# Side-chain replacements in a minibinder against acyl carrier protein

The binder covers a mostly helical surface of acyl carrier protein, where leucine, alanine and methionine side chains lie among serines and acidic residues, with a few loop residues alongside. It is a 63-residue minibinder that meets this surface with two helices.

Target sequence: MSTDLREFVVSALRDMKFDVESATDETPLGDGGLELESLSLAELVMQLDKFGVEFSDEEMEKLTDLNLGEFTEEVNRRAEAK

Starting binder: SRREALRAIRRANREQVRKVIAMFREGRRLASVGDPEGERTIAESFDLVRELRPIFGEVKEAI

Folding the sequences together gives this model.
Amino acid sequence: MSTDLREFVVSALRDMKFDVESATDETPLGDGGLELESLSLAELVMQLDKFGVEFSDEEMEKLTDLNLGEFTEEVNRRAEAK
Amino acid sequence: SRREALRAIRRANREQVRKVIAMFREGRRLASVGDPEGERTIAESFDLVRELRPIFGEVKEAI
């Protein structure tokens, strides 16, 4: 069963007032893209917990290095592994 | 200096992230064993992060 949480991630980012309407899978989460800082990333990750998606403290520090496509792919991978 | 102030803001931000995440994880653990404080603690962690996010943005803009 394929799991796709992309729309949830995009909706959560929109609710947090990030400019997702101009974003693509190539848009970085951090600098040069959506510009998520660590508190915003934490809030996003906390919302994913209900899907069984977890990131360690060290993993979370690296998530802003991803673009939207890479992040959603990793989210989907972790959700499916639950 | 401005650079020292930015480093202090980033350090405080990382500390607040750890606090929010620890509170969230504690709430999950309590909920997993049926403790009714679990759901309240989870809700408090979301309230906290939502309160802190714009404050850190405003402090960074002010320096």
């Amino acid at each position: 069963m394929s799991t796709d949480l992309r729309e949830f991630v995009v909706s959560a980012l929109r609710d947090m007032k990030f400019d997702v309407e101009s974003a693509t899978d190539e848009t970085p989460l951090g600098d040069g893209g959506l510009e998520l800082e660590s508190l915003s990333l934490a809030e996003l990750v906390m919302q994913l917990d209900k899907f069984g998606v977890e990131f360690s403290d060290e993993e979370m520090e690296k998530l802003t290095d991803l673009n939207l496509g890479e992040f959603t792919e990793e989210v989907n991978r972790r959700a499916e592994a639950k | 200096s401005r650079r020292e102030a930015l480093r202090a803001i980033r350090r405080a931000n990382r500390e607040q992230v750890r606090k929010v995440i620890a509170m969230f994880r504690e709430g999950r653990r309590l909920a997993s064993v049926g403790d009714p404080e679990g759901e309240r603690t989870i809700a408090e962690s979301f309230d906290l992060v939502r309160e802190l996010r714009p404050i850190f943005g405003e402090v960074k803009e002010a320096i």

All structures and binding effects here are computed, not measured. Each round is compared with the parent sequence, meaning the best design up to that point.

## Round 1: p.Val49Ala

The p.Val49Ala variant is predicted to lose affinity, so the parent stays. On binder helix 2, Val49 rests against target Leu39 and Glu43, whereas alanine only grazes Glu43. The shorter side chain probably leaves this spot underfilled. Binder Asn13 also loses its contacts with target Ser38 and Leu39.

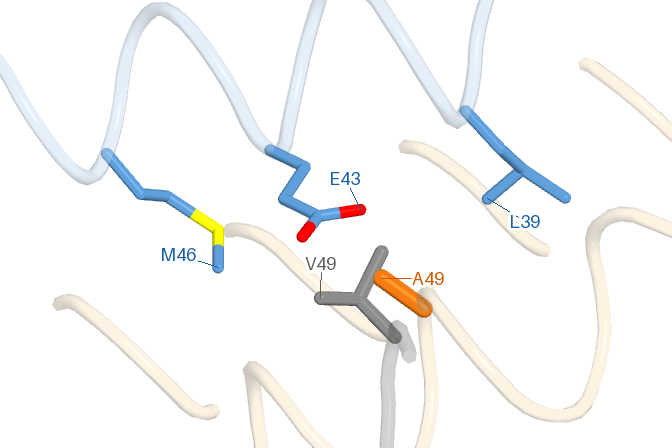
Binder p.Val49Ala, with the old side chain in gray, the new one in orange, and target Leu39, Glu43 and Met46 in blue. Each close-up shows one of several predicted models, with close polar atoms joined by dashes; the text goes by what most predictions agree on, which may be fewer bonds.

## Round 2: p.Arg28Val

For p.Arg28Val, the model gives essentially unaltered binding, and the parent is kept. Arg28, on binder helix 1, forms salt bridges with target Asp49 and Glu54. Valine merely brushes Asp49, which suggests that those charge pairs bring little net benefit.

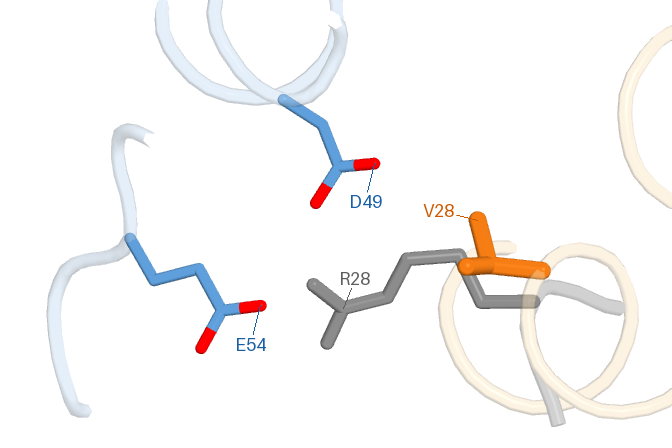
Binder p.Arg28Val beside target Asp49 and Glu54.

## Round 3: p.Arg28Lys

If p.Arg28Lys goes ahead, the variant is expected to roughly match the parent sequence, which remains in place. Lysine preserves the positive charge, the packing against target Asp49 and the salt bridges to Asp49 and Glu54.

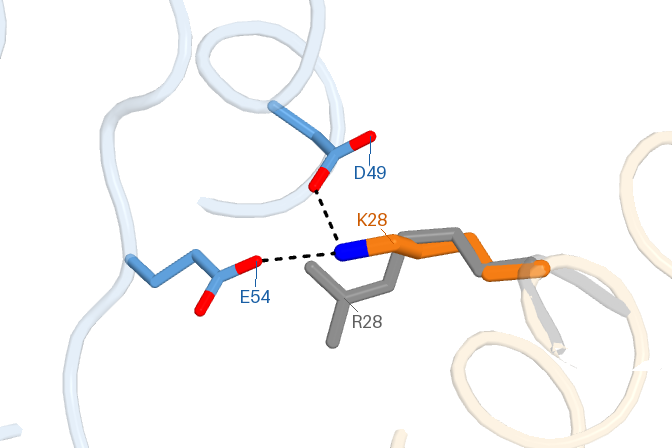
Binder p.Arg28Lys with target Asp49 and Glu54.

## Round 4: p.Arg28His + p.Leu52Phe + p.Arg53Asn

Owing to p.Arg28His + p.Leu52Phe + p.Arg53Asn, the modelled complex weakens, and the set is dropped. Binder His28 hydrogen-bonds to target Asp49, and Phe52 on helix 2 leans on target Leu39.

Next door, binder Arg53 has a hydrogen bond to the backbone of target Met16 and a salt bridge to Glu43. Asparagine gives these up, although it hydrogen-bonds to target Glu37 and Ser40. Losing arginine's reach and charge could explain the result, but no replacement is isolated here.

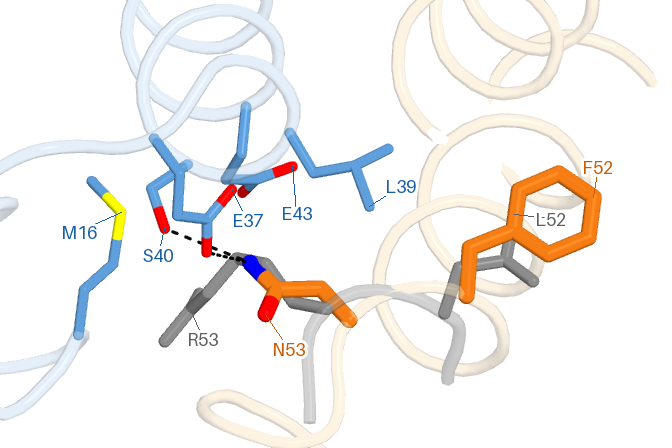
Binder p.Leu52Phe + p.Arg53Asn among target Met16, Glu37, Leu39, Ser40 and Glu43.

## Round 5: p.Arg50Tyr

With p.Arg50Tyr, the predicted interface is worse than the parent's, so arginine stays. On binder helix 2, Arg50 lies against target Glu43 and pairs with its charge. Neutral tyrosine hardly reaches that glutamate, making the lost salt bridge a likely cause. Binder Asn13 and Arg53 also lose hydrogen bonds to the target.

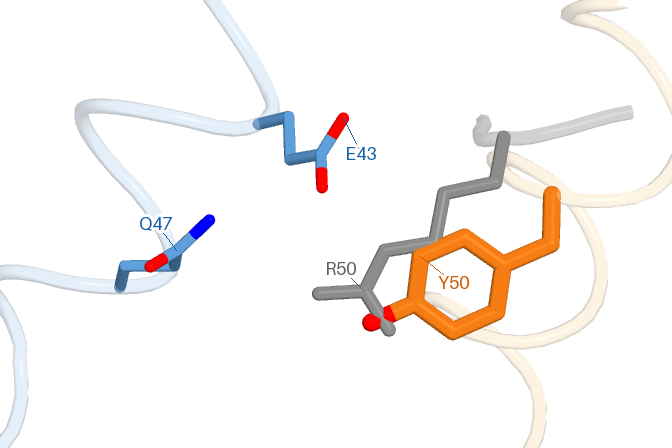
Binder p.Arg50Tyr near target Glu43 and Gln47.

## Round 6: p.Val17Asp + p.Arg28Asn + p.Phe46Leu

The p.Val17Asp + p.Arg28Asn + p.Phe46Leu variant suffers a large loss of predicted affinity and is discarded. In the parent, Val17 on helix 1 sits against target Ser38 and Leu39, while Phe46 on helix 2 covers target Met46 and Gln47.

The variant cannot be placed reliably on the target, so its contacts are unknown. Burying aspartate against an acidic protein is plausibly costly, though the other replacements may contribute.

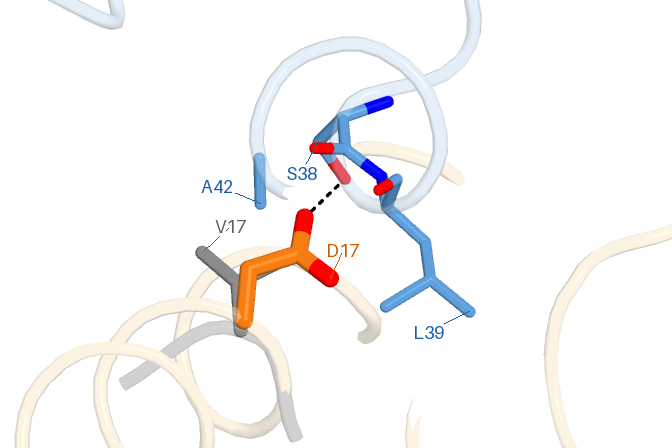
Binder p.Val17Asp with target Ser38, Leu39 and Ala42.

## Round 7: p.Asn13Gly

For p.Asn13Gly, the model reports improved binding, and this variant becomes the parent sequence. Asn13 on binder helix 1 hydrogen-bonds to target Ser38 and touches Leu39, while glycine has only glancing contact with either.

New packing appears elsewhere: binder Val17 meets target Ala42, binder Val49 meets target Met46, and binder Arg53 settles against target Glu43. Removing the side chain may let the helices seat more closely, which could outweigh a hydrogen bond.

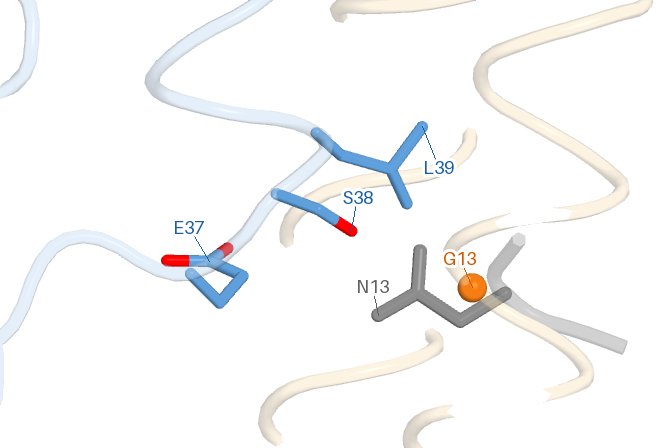
Binder p.Asn13Gly opposite target Glu37, Ser38 and Leu39.

## Round 8: p.Phe46Met

If p.Phe46Met is made, the parent is expected to remain the better binder, so it is retained. The binder's new methionine touches target Met46 and Gln47 just as phenylalanine does, but a broad, rigid ring may cover them better than a flexible chain. Binder Arg53 also loses its hydrogen bond to target Ser40 and its packing against Glu43.

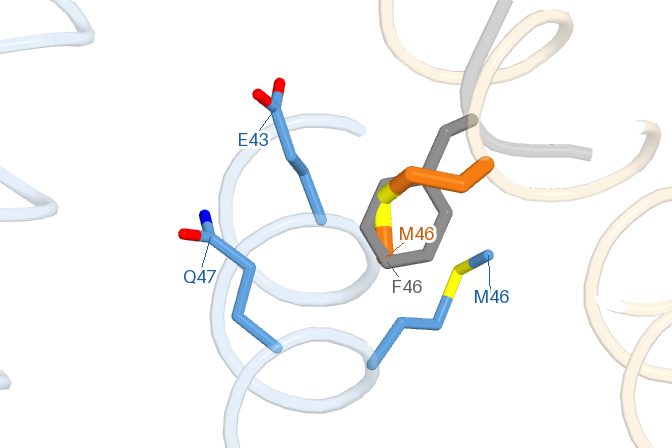
Binder p.Phe46Met with target Glu43, Met46 and Gln47.

## Round 9: p.Leu52Ala

With p.Leu52Ala, the computed complex weakens, and leucine is kept. Binder Leu52 only skims target Leu39, and alanine actually makes fuller contact, so the local picture does not explain the result. The effect may be indirect, since binder Arg53 loses its packing against target Glu43.

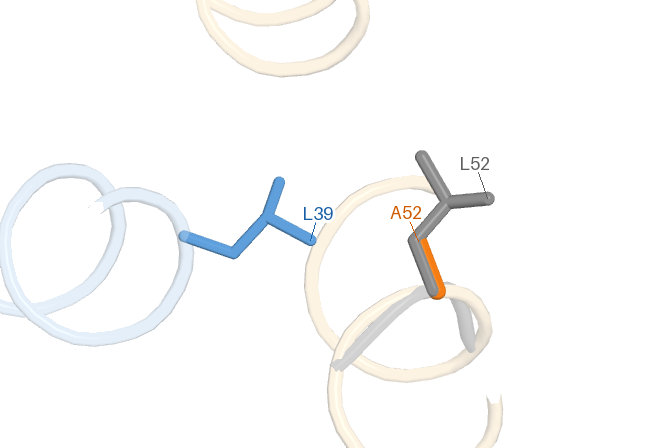
Binder p.Leu52Ala beside target Leu39.

## Round 10: p.Ile21Met

The p.Ile21Met interface is predicted to be better than the parent's, and the replacement is carried forward with Gly13. Ile21 on binder helix 1 contacts target Ala42, Met46 and Met60, and methionine keeps only the latter two. An unbranched, flexible chain may fit more comfortably between the target's methionines, but the contacts alone show no gain.

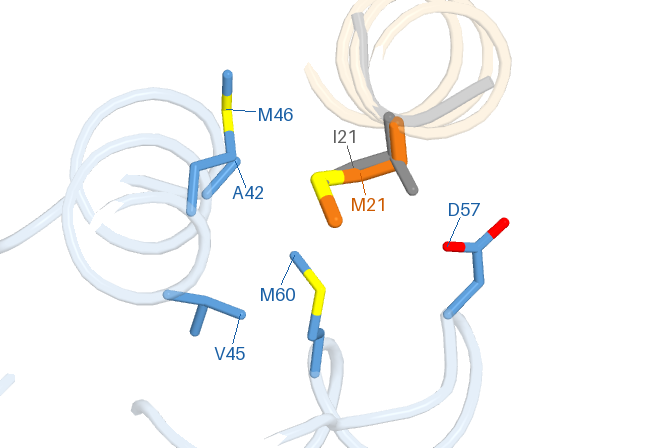
Binder p.Ile21Met among target Ala42, Val45, Met46, Asp57 and Met60.

## Round 11: p.Val17Ala

The p.Val17Ala variant keeps about the same predicted affinity, leaving the parent unchanged. Alanine still touches target Ser38 and Leu39 but no longer reaches Ala42. Binder Met21 picks up that contact, perhaps compensating for the smaller side chain.

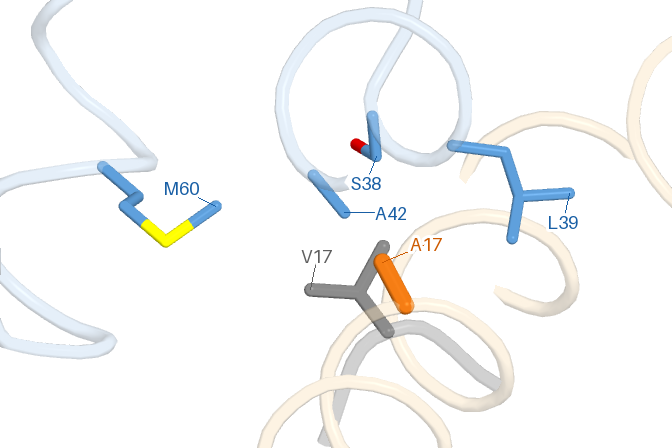
Binder p.Val17Ala with target Ser38, Leu39, Ala42 and Met60.

## Round 12: p.Arg28Leu

Modelling p.Arg28Leu shows binding much as before, and the parent stands. Leucine lies against target Asp49 as arginine does, but cannot form the salt bridge. Charge again appears dispensable at this binder position.

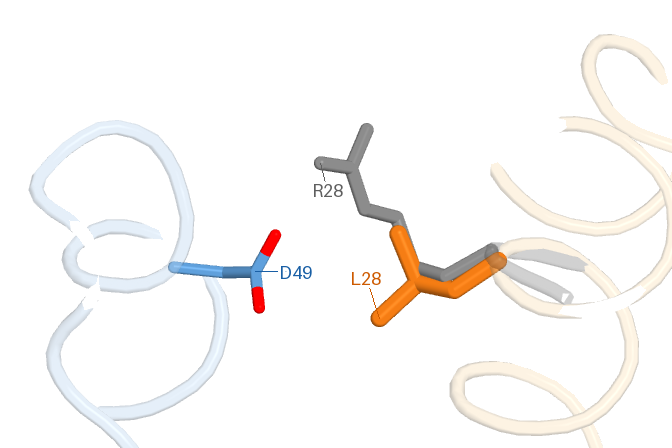
Binder p.Arg28Leu next to target Asp49.

## Round 13: p.Leu6Arg + p.Gln16Leu + p.Phe24Tyr

If p.Leu6Arg + p.Gln16Leu + p.Phe24Tyr goes ahead, the parent is predicted to be the far better binder, so these helix 1 replacements are dropped. Binder position 6 has no lasting target contact with either side chain. Binder Leu16 engages target Leu39 more fully than glutamine does, and binder Tyr24 keeps the ring against target Met46 and Asp49 while adding a hydrogen bond to Asp49.

These apparent gains do not explain the result. Binder Leu52 loses its packing with target Leu39, and binder Arg53 its hydrogen bond to target Ser40, but no single replacement can be blamed.

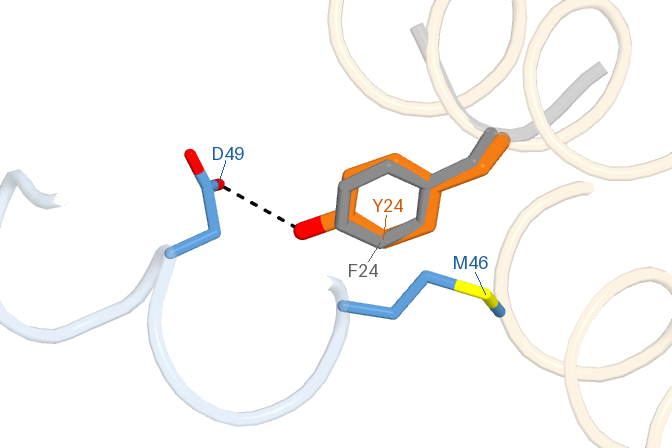
Binder p.Phe24Tyr with target Met46 and Asp49.

## Round 14: p.Gly13Asp

Owing to p.Gly13Asp, the modelled complex weakens sharply, and glycine stays. Aspartate only grazes target Leu39, while binder Val17, Arg50 and Leu52 lose packing against target Ala42, Glu43 and Leu39, respectively. Both asparagine and aspartate trail glycine, which suggests that space is tight here. A negative charge facing an acidic surface probably adds to the penalty.

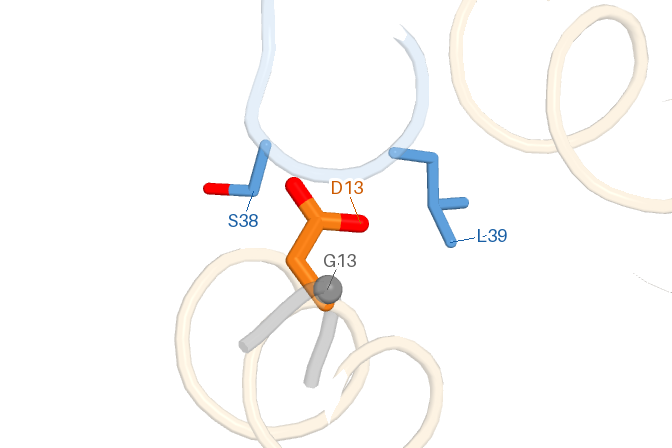
Binder p.Gly13Asp opposite target Ser38 and Leu39.

## Round 15: p.Val20Phe

The computed interface for p.Val20Phe is far worse than that of the parent, which is kept. Val20 on binder helix 1 touches target Met46, whereas phenylalanine meets target Leu39 instead. Binder Val49 and Leu52 both lose their hold on that leucine, so the ring seems to crowd out existing packing. Binder Arg53 also loses its hydrogen bond to the target backbone.

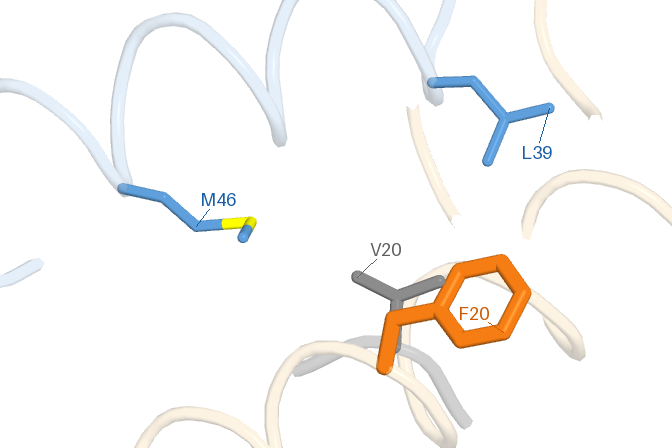
Binder p.Val20Phe with target Leu39 and Met46.

## Round 16: p.Leu52Phe

The p.Leu52Phe variant loses a great deal of predicted affinity and is set aside. In the current parent, Leu52 rests against target Leu39, which phenylalanine scarcely contacts despite its size. Since alanine also falls short, the position seems to depend on leucine's shape as well as its nonpolar character.

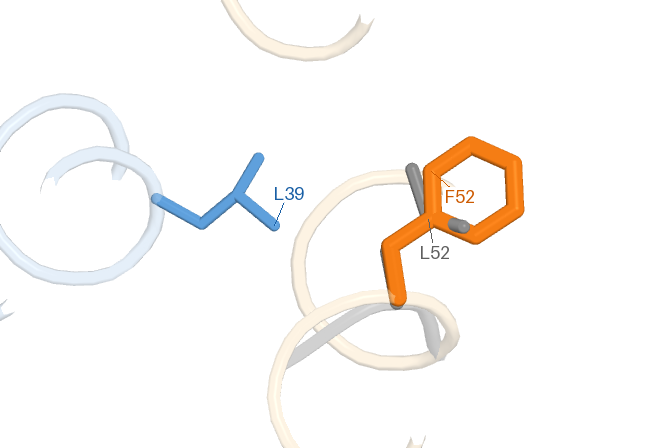
Binder p.Leu52Phe beside target Leu39.

## Round 17: p.Arg28Lys

For p.Arg28Lys on the current parent, the model again gives essentially unchanged binding, and nothing is carried forward. Lysine keeps arginine's contacts with target Asp49 and adds a salt bridge to Glu54 that this parent lacks, with no evident benefit.

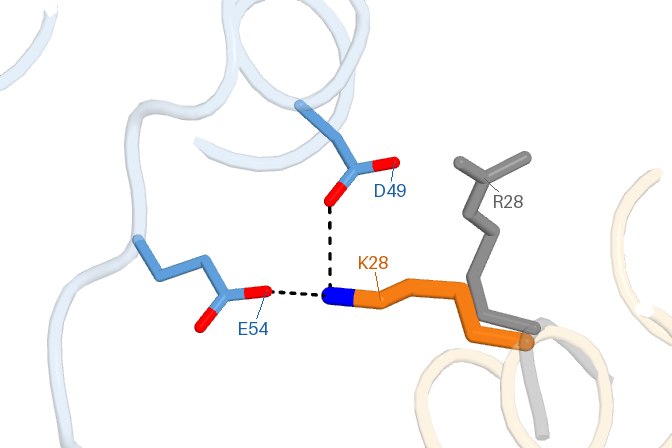
Binder p.Arg28Lys near target Asp49 and Glu54.

## Round 18: p.Ile9Trp + p.Val17Ala + p.Arg28Val

If p.Ile9Trp + p.Val17Ala + p.Arg28Val goes in, the parent is expected to be outperformed, and all three are adopted. Ile9 on binder helix 1 makes no consistent target contact, but tryptophan reaches Glu37 in a target loop. Binder Ala17 cedes target Ala42 to binder Met21, binder Val28 gives up the salt bridge to target Asp49, and binder Arg18 gains contact with target Asp57.

The replacements at 17 and 28 are each about neutral alone, the latter on the starting sequence. That points toward Trp9, but it is never tested alone, so a combined effect remains possible.

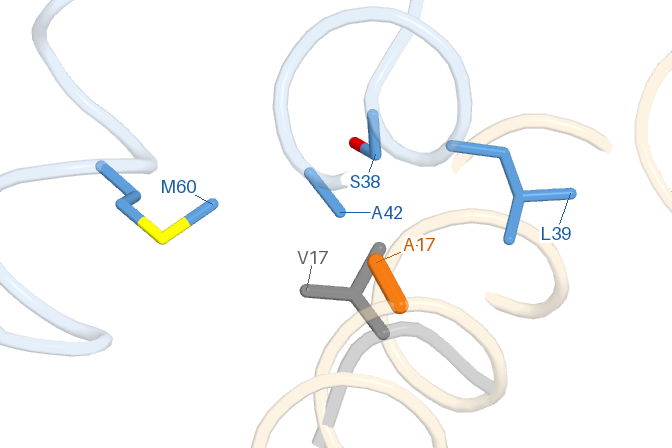
Binder p.Val17Ala among target Ser38, Leu39, Ala42 and Met60.

## The resulting design

The best design overall carries p.Ile9Trp + p.Asn13Gly + p.Val17Ala + p.Ile21Met + p.Arg28Val. It is predicted to bind far better than the starting sequence, and its interface is modelled with confidence.

Final binder: SRREALRAWRRAGREQARKVMAMFREGVRLASVGDPEGERTIAESFDLVRELRPIFGEVKEAI

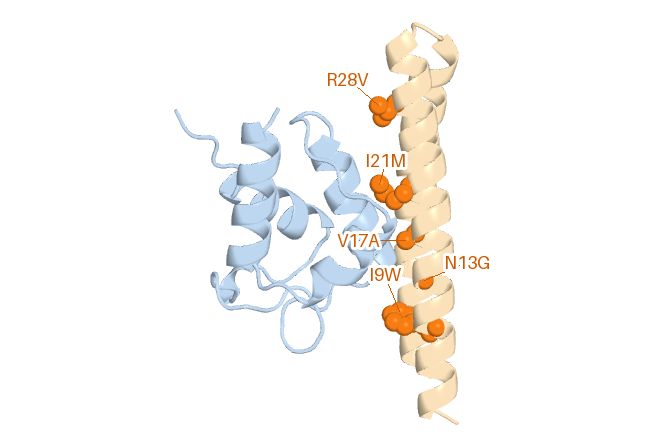
The whole final complex, with the target in pale blue, the binder in pale orange and the side chains that differ from the start as orange spheres.

## What this target wants from a binder

The predictions favor a closely fitted nonpolar face over target Leu39, Ala42, Met46 and Met60. Binder Ala17, Val49, Leu52 and Phe56 gather around the leucine, while binder Val20, Met21, Phe24 and Phe46 cover the methionine side of the patch. Among the side chains compared, the binder does best with valine at 20 and 49, methionine at 21, phenylalanine at 46 and leucine at 52. Glycine is preferred at 13, and either alanine or valine serves at 17.

Around that core, the models favor arginine at binder position 50, and probably at 53, to pair with target Glu43. Binder Arg25 engages target Asp57 and the Phe55 backbone, though its importance is untested, and binder Trp9 may usefully extend the interface to target Glu37. Binder position 28 accepts positive or nonpolar side chains alike.

The predictions argue against aspartate at binder position 13 and possibly 17, bulky rings at 20 or 52, trimming 49 or 52 to alanine, and giving up the positive charges that face target Glu43.